Substitutions in a minibinder against a bacterial oxidoreductase

The starting design is an 85-residue minibinder that rests two helices against a bacterial NAD(P)H-dependent oxidoreductase. All structures and binding effects described here are inferred by computation, not observed in experiments.

Target sequence: MGKTRILAVNGSMREACHTIELARIAMAAAEEAGAEVQLLDLREVGLPMYEAHLDYEDQPAVQRVVETARWADGFLVGSPEYHGSMSGALKNWFDHLYHELAGKLFGFFAATGGSQGVSAVEHMRASAHYCHGWVLPYLAAAREADFDHHDHLTNAKVIDRLRRLGRDVAVYAPLLRRQFLADVDVAGSFAQWHRGKV

Starting design: MDKREREYEETLAELEAIQAVYTGQIRTLRAGVRRAEAAGDTKLAAEVEAKFDAVVAEFYGVAEVYDAVWDAMNDHRRRNGRPPK

Co-folded model of the target and the binder:
């Protein structure tokens, strides 16, 4: 009925970050494919470190994270690669969420030094899968050399892959979302575990 | 892991170390171009930018070799009934 809702998440805390450049390219492609797109930039959110014993119900930053995740049908999530993994900031975003991610589609991207980004994306994929999210079967990654001296992405192959990622999340997310919601009352579906929470 | 696959992984590790050196140089030179631009020193900015471009070209040369070795490793794994990395 309405537009597919895609949340882009910038997992870099750096002021001049390459990850946001990648996010903008993927977001533009999702929008061109007909999605309504929002950006959650963790640099601007002030998300407190997750502690399982704390109650976050009156914390505006946590409310915003939870509300934007609930709003989304799918996600475009990017991180720098730190020590073969996602940033601590992005992991913290995952740690505040669970039911809000279930049955929803993720497209992942990474900004790396020289690696192909596989290790970082595998760690992000594991976090999404633990929350019962779906993940596109490929990734986009940009190396340090792929950005010019003004931090603009110049590698045409990487640009094309980011656009493909954004388009595919926008196209496949509503199909998965529709089936998941139909299944929340179906015995034998994993969607049933999330009944009343989605 | 067989001996051939170990050799591929050792080669990839060596290439990663070389890429890390170039990545550090790229970051340093990017900052250098920005400092020269901020100081209004257009001749220095152009000189540092030329070095930046040269190091990026060297990085891509190494990356081509890295990707070829990566592909060869996955061809070897496929021929031995293993999934790609």
């Amino acid at each position: 009925m309405g537009k597919t809702r895609i949340l882009a998440v910038n997992g870099s805390m750096r002021e001049a970050c390459h990850t946001i450049e990648l996010a903008r390219i993927a977001m533009a492609a999702a929008e061109e494919a007909g999605a309504e797109v929002q950006l959650l930039d963790l640099r601007e959110v002030g998300l407190p470190m997750y502690e399982a014993h704390l109650d976050y119900e009156d914390q505006p930053a946590v409310q915003r994270v939870v509300e934007t995740a609930r709003w989304a049908d799918g996600f475009l999530v990017g991180s720098p690669e730190y020590h073969g993994s996602m940033s601590g900031a992005l992991k913290n975003w995952f740690d505040h969420l669970y039911h809000e991610l279930a049955g929803k589609l993720f497209g992942f991207f990474a900004a790396t030094g020289g690696s192909q980004g596989v290790s970082a994306v595998e760690h992000m994929r594991a976090s999404a899968h633990y929350c019962h999210g779906w993940v596109l079967p490929y990734l986009a990654a940009a190396r340090e050399a792929d950005f010019d001296h003004h931090d603009h992405l110049t590698n045409a192959k990487v640009i094309d892959r980011l656009r493909r990622l954004g388009r595919d999340v926008a196209v496949y997310a509503p199909l998965l979302r529709r089936q998941f919601l139909a299944d929340v009352d179906v015995a034998g579906s994993f969607a049933q575990w999330h009944r009343g929470k989605v | 892991m067989d001996k051939r696959e170990r050799e591929y992984e050792e080669t990839l590790a060596e290439l990663e170390a070389i890429q890390a050196v170039y990545t550090g140089q790229i970051r340093t030179l990017r900052a250098g171009v920005r400092r020269a631009e901020a100081a209004g020193d257009t001749k220095l900015a152009a000189e540092v930018e030329a070095k930046f471009d040269a190091v990026v070209a060297e990085f891509y040369g190494v990356a081509e070799v890295y990707d070829a070795v990566w592909d060869a490793m996955n061809d070897h794994r496929r021929r031995n009934g293993r999934p790609p990395k």

The binder's first helix follows the target from Glu144 to Asp151, a stretch rich in acidic residues and histidines. Its second helix meets the same stretch and also reaches the target's Arg143 and a loop carrying Gly114 and Gln116. Every substitution is in the binder, and residues numbered above 85 always belong to the target. Each candidate is built on, and compared with, the best design so far, called the template.

The first candidate combines p.Ile26Ser and p.Val33His, and it is predicted to bind far less favorably than the starting design. In the template, these first-helix residues lie against target Ala145 and His149, respectively. The candidate cannot be placed reliably, so its contacts are unknown. Losing nonpolar packing is a reasonable explanation, but neither substitution can be blamed individually.

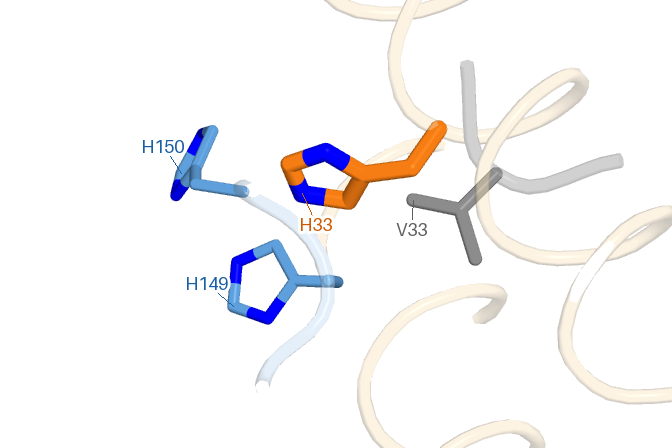
The p.Val33His site, with the old side chain in gray, the new one in orange, and target His149 and His150 in blue. The close-ups each come from a single predicted structure, whose polar contacts are dashed; only those that persist from model to model count as bonds in the text.

The predicted affinity of p.Glu49Leu comes out ahead of the template's. Both side chains reach from the second helix to target His149. Leucine probably offers the ring a better nonpolar surface while removing a negative charge near an acidic loop. This candidate becomes the template.

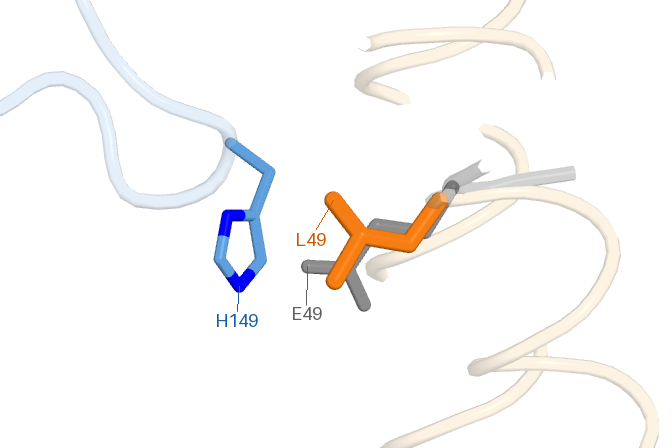
The p.Glu49Leu substitution beside target His149.

Under p.Thr23Val and p.Arg34Gln, the interface is predicted to become stronger. Valine, similar to threonine in shape but lacking its hydroxyl, keeps the contact with target Glu144 and adds Gly113. Gln34 exchanges a salt bridge to Asp151 for hydrogen bonds to that residue and the His149 backbone, while binder Glu37 settles against His150. Either first-helix substitution could account for the gain, and both are carried forward.

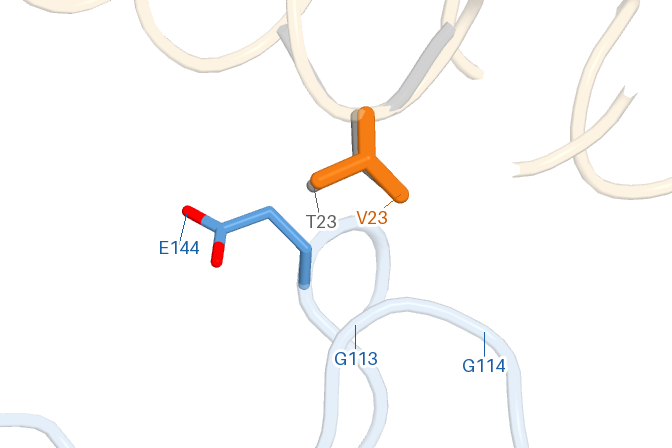
The p.Thr23Val substitution with target Gly113, Gly114 and Glu144.

After p.Arg30Ser and p.Phe59Gln, the modelled interface is plausibly far less stable. Arg30, on the first helix, hydrogen-bonds to the backbone of target Glu144, Phe147 and Asp148 and forms salt bridges with Glu144 and Asp151. Serine reaches only His149. On the second helix, Gln59 gains backbone hydrogen bonds but gives up the ring's packing against Gly114 and Arg143. New contacts elsewhere apparently cannot offset the combined losses.

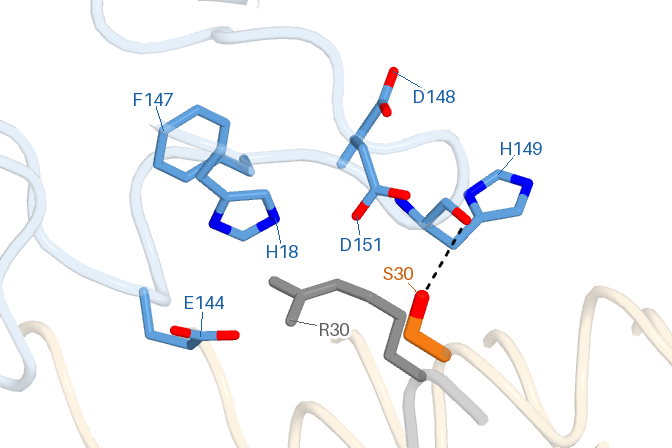
The p.Arg30Ser substitution among target Glu144, Phe147, Asp148, His149 and Asp151.

Carrying p.Ile26Leu, the modelled complex appears about as stable as the template. Leucine preserves the contact with target Ala145 and also touches Glu144, so an extra contact need not bring a gain. Either aliphatic side chain seems adequate, and Ile26 stays.

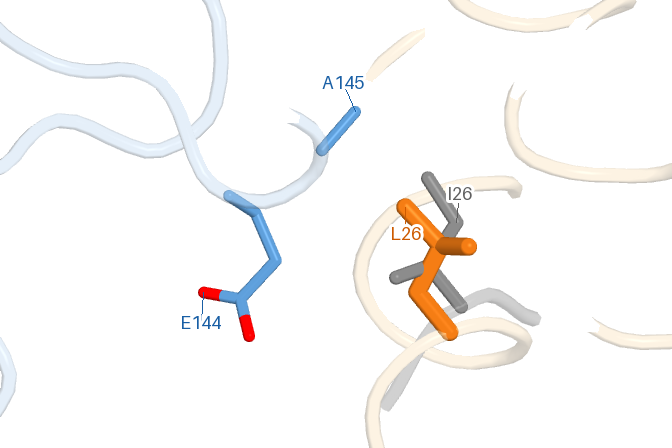
The p.Ile26Leu substitution beside target Glu144 and Ala145.

In simulations, the p.Val23Glu candidate is predicted to bind less favorably than the template. Glutamate lies against target Gly113 and Glu144 just as valine does. The likely problem is its charge, which is costly to shield from water and sits beside another carboxylate.

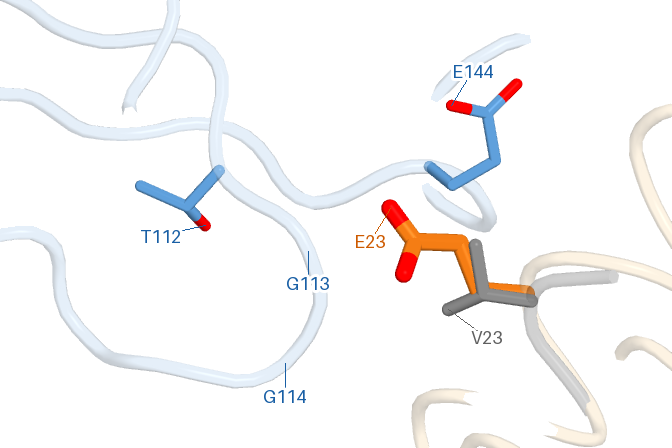
The p.Val23Glu substitution with target Thr112, Gly113, Gly114 and Glu144.

With p.Arg30Lys and p.Tyr60Trp, predicted affinity falls behind the template's. Lysine retains the salt bridges but none of arginine's backbone hydrogen bonds. Tryptophan covers target Arg143, Ala145 and Asp146, yet lacks tyrosine's hydrogen bonds to Asp146 and the Ala145 backbone. Binder Ile26 and Phe59 also lose some packing. Both substitutions remove polar contacts, and this pairing cannot separate their costs.

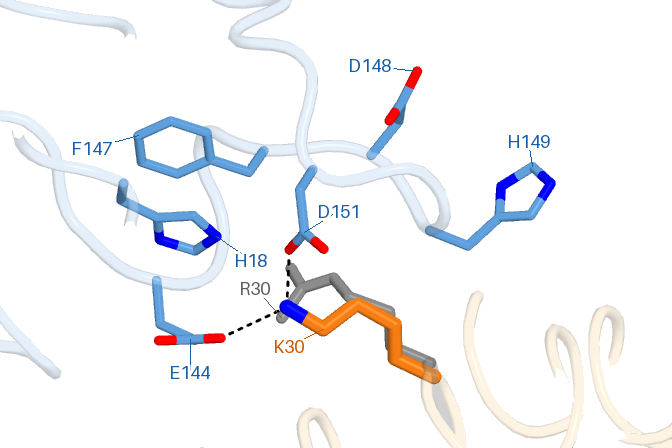
The p.Arg30Lys substitution among target Glu144, Phe147, Asp148, His149 and Asp151.

Under p.Arg27Asp, the interface is expected to weaken. Arg27 extends from the first helix to lie along target Glu144 and form a salt bridge with it. Aspartate loses that contact and puts a negative charge close to the glutamate, which suggests repulsion.

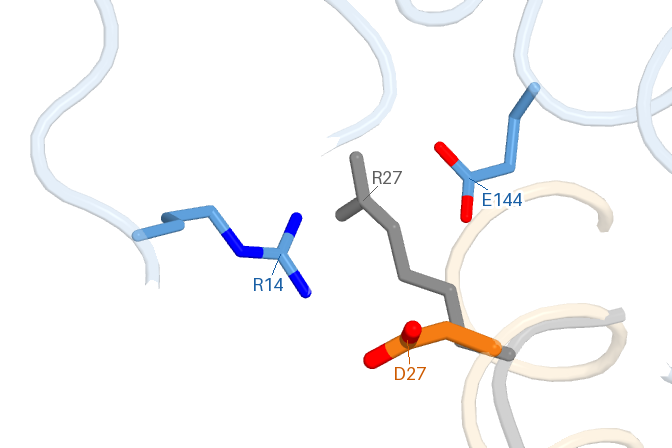
The p.Arg27Asp substitution with target Arg14 and Glu144.

The interface after p.Arg30Ile and p.Trp70Lys is predicted to be far less stable, and no dependable bound arrangement emerges. Isoleucine cannot supply the polar network of Arg30. Lysine removes the second-helix ring that, in the template, hydrogen-bonds to target Gln116 and rests against both it and Val118. Either loss, or both, may be responsible.

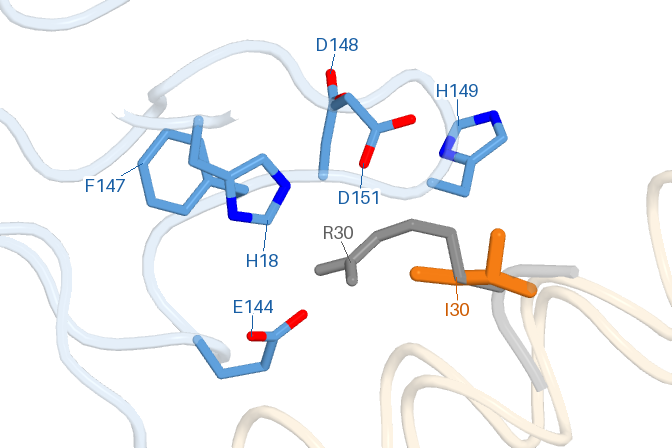
The p.Arg30Ile substitution, overlaid on the template's pose, with target Glu144, Phe147, Asp148, His149 and Asp151.

Carrying p.Glu14Lys, the computed complex appears about as stable as before. Neither side chain at this first-helix position makes lasting contact with the target, which may be why reversing the charge matters so little. The template keeps Glu14.

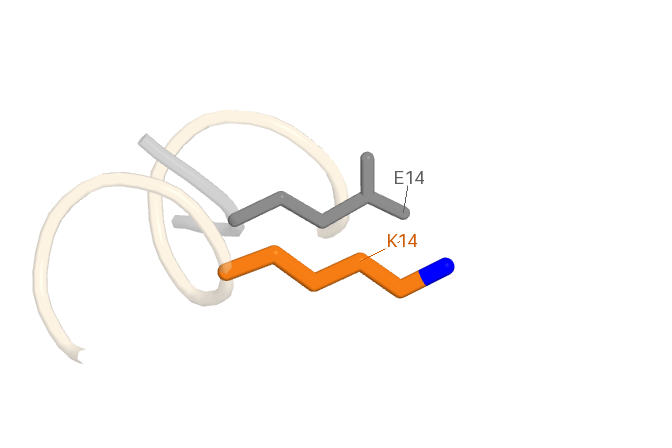
The p.Glu14Lys substitution, with no target residue near enough to draw.

A candidate with p.Val23Tyr and p.Val33Ser is computed to bind far less favorably than the template. Tyrosine extends the contacts at position 23 to target Gly114, whereas Ser33 only grazes His149 and binder Glu37 stops packing against His150. The ring may be too bulky, or serine too small and polar to support the histidine loop. The pair leaves both readings open.

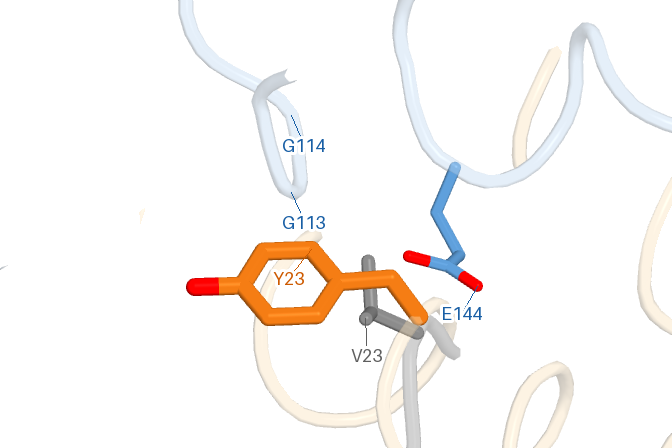
The p.Val23Tyr substitution with target Gly113, Gly114 and Glu144.

The predicted affinity of p.Tyr66Phe comes out roughly even with the template's. Either ring on the second helix lies against target Gln116, suggesting that the hydroxyl contributes little here. Tyr66 is retained.

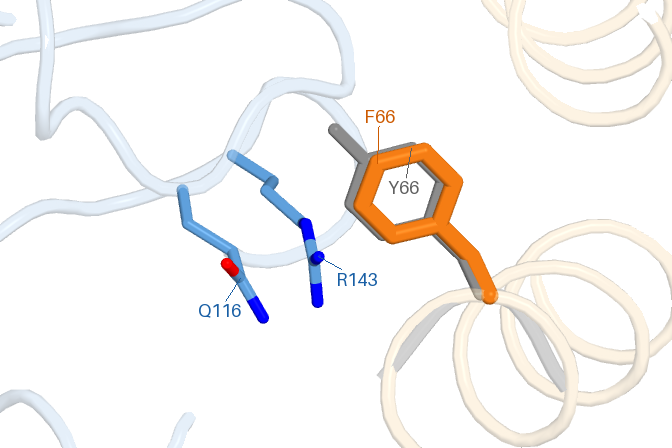
The p.Tyr66Phe substitution with target Gln116 and Arg143.

Under p.Phe59Asn, the modelled interface becomes weaker. Phenylalanine spans target Gly114, Arg143 and Ala145, while the smaller, polar asparagine touches only Ala145. Binder Ala63 picks up a contact with Arg143, but apparently cannot replace the broad face of the ring.

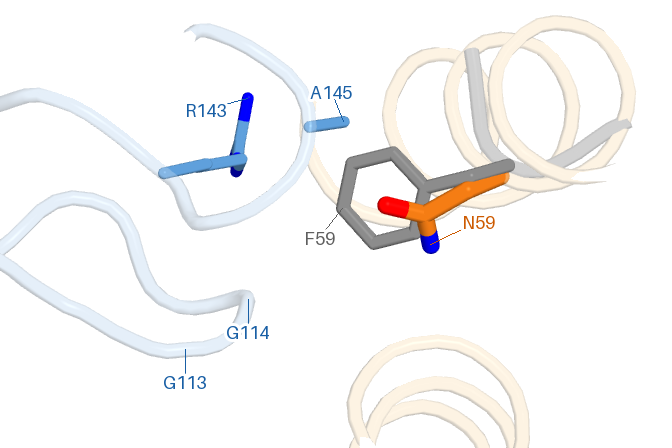
The p.Phe59Asn substitution among target Gly113, Gly114, Arg143 and Ala145.

After p.Arg27Lys, the computed interface is plausibly as stable as before. Lysine still lies along target Glu144, although it loses the salt bridge and approaches the positive charge of target Arg14. The bridge therefore seems dispensable, and aspartate's earlier cost more likely reflects repulsion or lost packing. Arg27 stays.

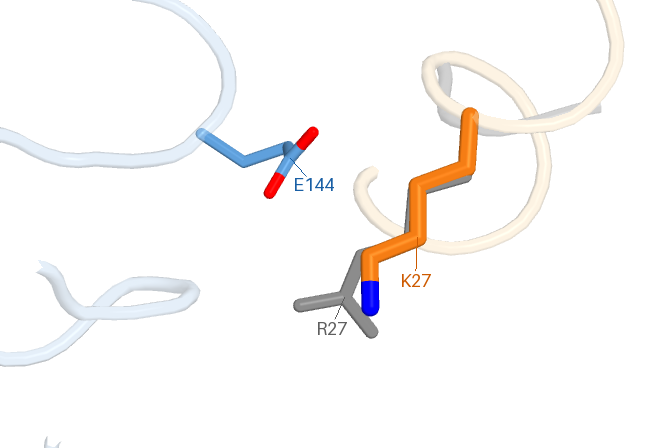
The p.Arg27Lys substitution beside target Glu144.

Carrying p.Tyr60Met, the modelled complex appears less stable than the template. Methionine maintains the packing against target Ala145 but loses the hydrogen bonds to its backbone and to Asp146. In contrast to position 66, this site seems to make use of tyrosine's hydroxyl, although the missing ring may also matter.

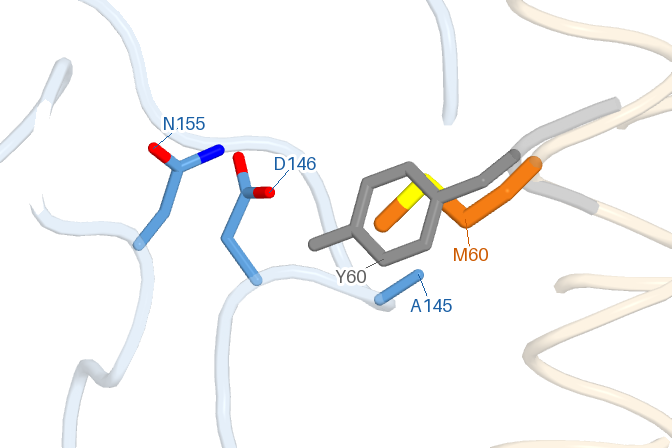
The p.Tyr60Met substitution with target Ala145, Asp146 and Asn155.

In simulations, a candidate with the second-helix pair p.Val56Asp and p.Asp67Ile is predicted to bind less favorably than the template. Asp56 presses a charged group against nonpolar target Ala145, which valine only brushes. Ile67 makes no lasting contact, forfeiting a hydrogen bond to Gln116 and a salt bridge with Arg143. Elsewhere in the binder, Trp70 loses Gln116 and Gln19 loses Gly114, although Tyr60 gains a hydrogen bond to Asn155. The cost could come from either substitution.

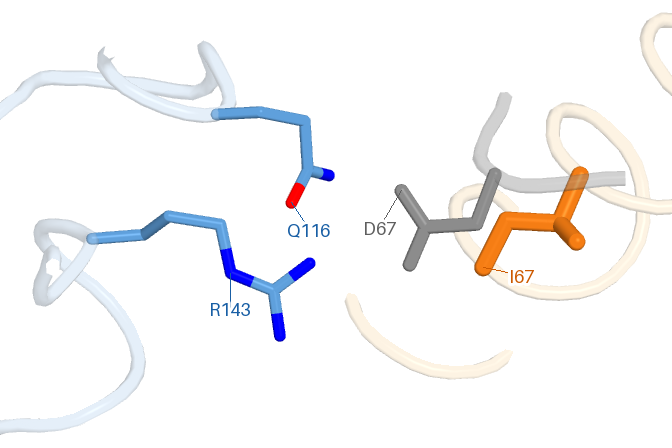
The p.Asp67Ile substitution with target Gln116 and Arg143.

The predicted affinity of p.Arg30Lys alone comes out behind the template's. The salt bridges with target Glu144 and Asp151 survive, but the backbone hydrogen bonds disappear, as does the bond from binder Gln34 to Asp151. Positive charge thus seems insufficient. Arginine's flat guanidinium group can donate hydrogen bonds across a span that lysine's amine cannot cover.

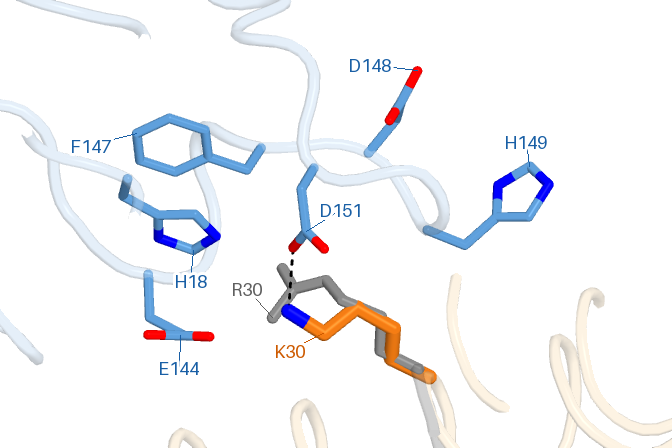
The p.Arg30Lys substitution with target His18, Glu144, Phe147, Asp148, His149 and Asp151.

Under p.Gln19Met, the interface is predicted to become stronger, and the substitution is kept. Both side chains reach from the first helix to target Gly114, so the contacts alone do not explain the gain. Methionine may be easier to bury against glycine than a polar amide is.

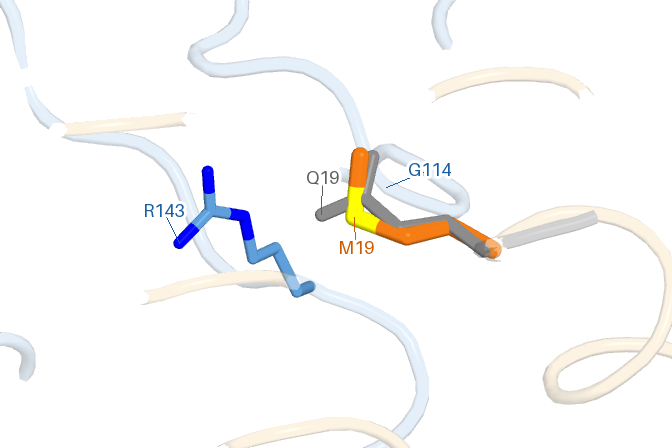
The p.Gln19Met substitution with target Gly114 and Arg143.

The best design of the series carries p.Gln19Met, p.Thr23Val, p.Arg34Gln and p.Glu49Leu. It is predicted to bind far more favorably than the starting design, with a confidently modelled interface.

Final design: MDKREREYEETLAELEAIMAVYVGQIRTLRAGVQRAEAAGDTKLAAEVLAKFDAVVAEFYGVAEVYDAVWDAMNDHRRRNGRPPK

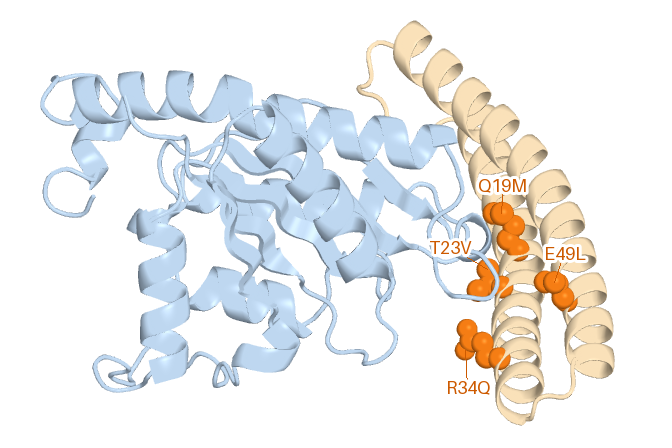
The whole final complex, with the target in pale blue, the binder in pale orange and the side chains that differ from the start as orange spheres.

Against this target, the predictions favor a binder that hydrogen-bonds to the backbone of the acidic stretch as well as to its side chains, chiefly through arginine at position 30 and tyrosine at 60. Around these they favor nonpolar packing: phenylalanine at 59, methionine at 19 against target Gly114, leucine at 49 against target His149, and isoleucine or leucine at 26. Valine is the best supported choice at 23, while the case for binder Val33, Gln34, Asp67 and Trp70 rests on paired substitutions. There is latitude for lysine at 14 or 27 and phenylalanine at 66. The predictions disfavor acidic side chains at 23 or 27 beside target Glu144, a small polar residue at 59, and replacements at 30 or 60 that preserve charge or packing but surrender the hydrogen bonds.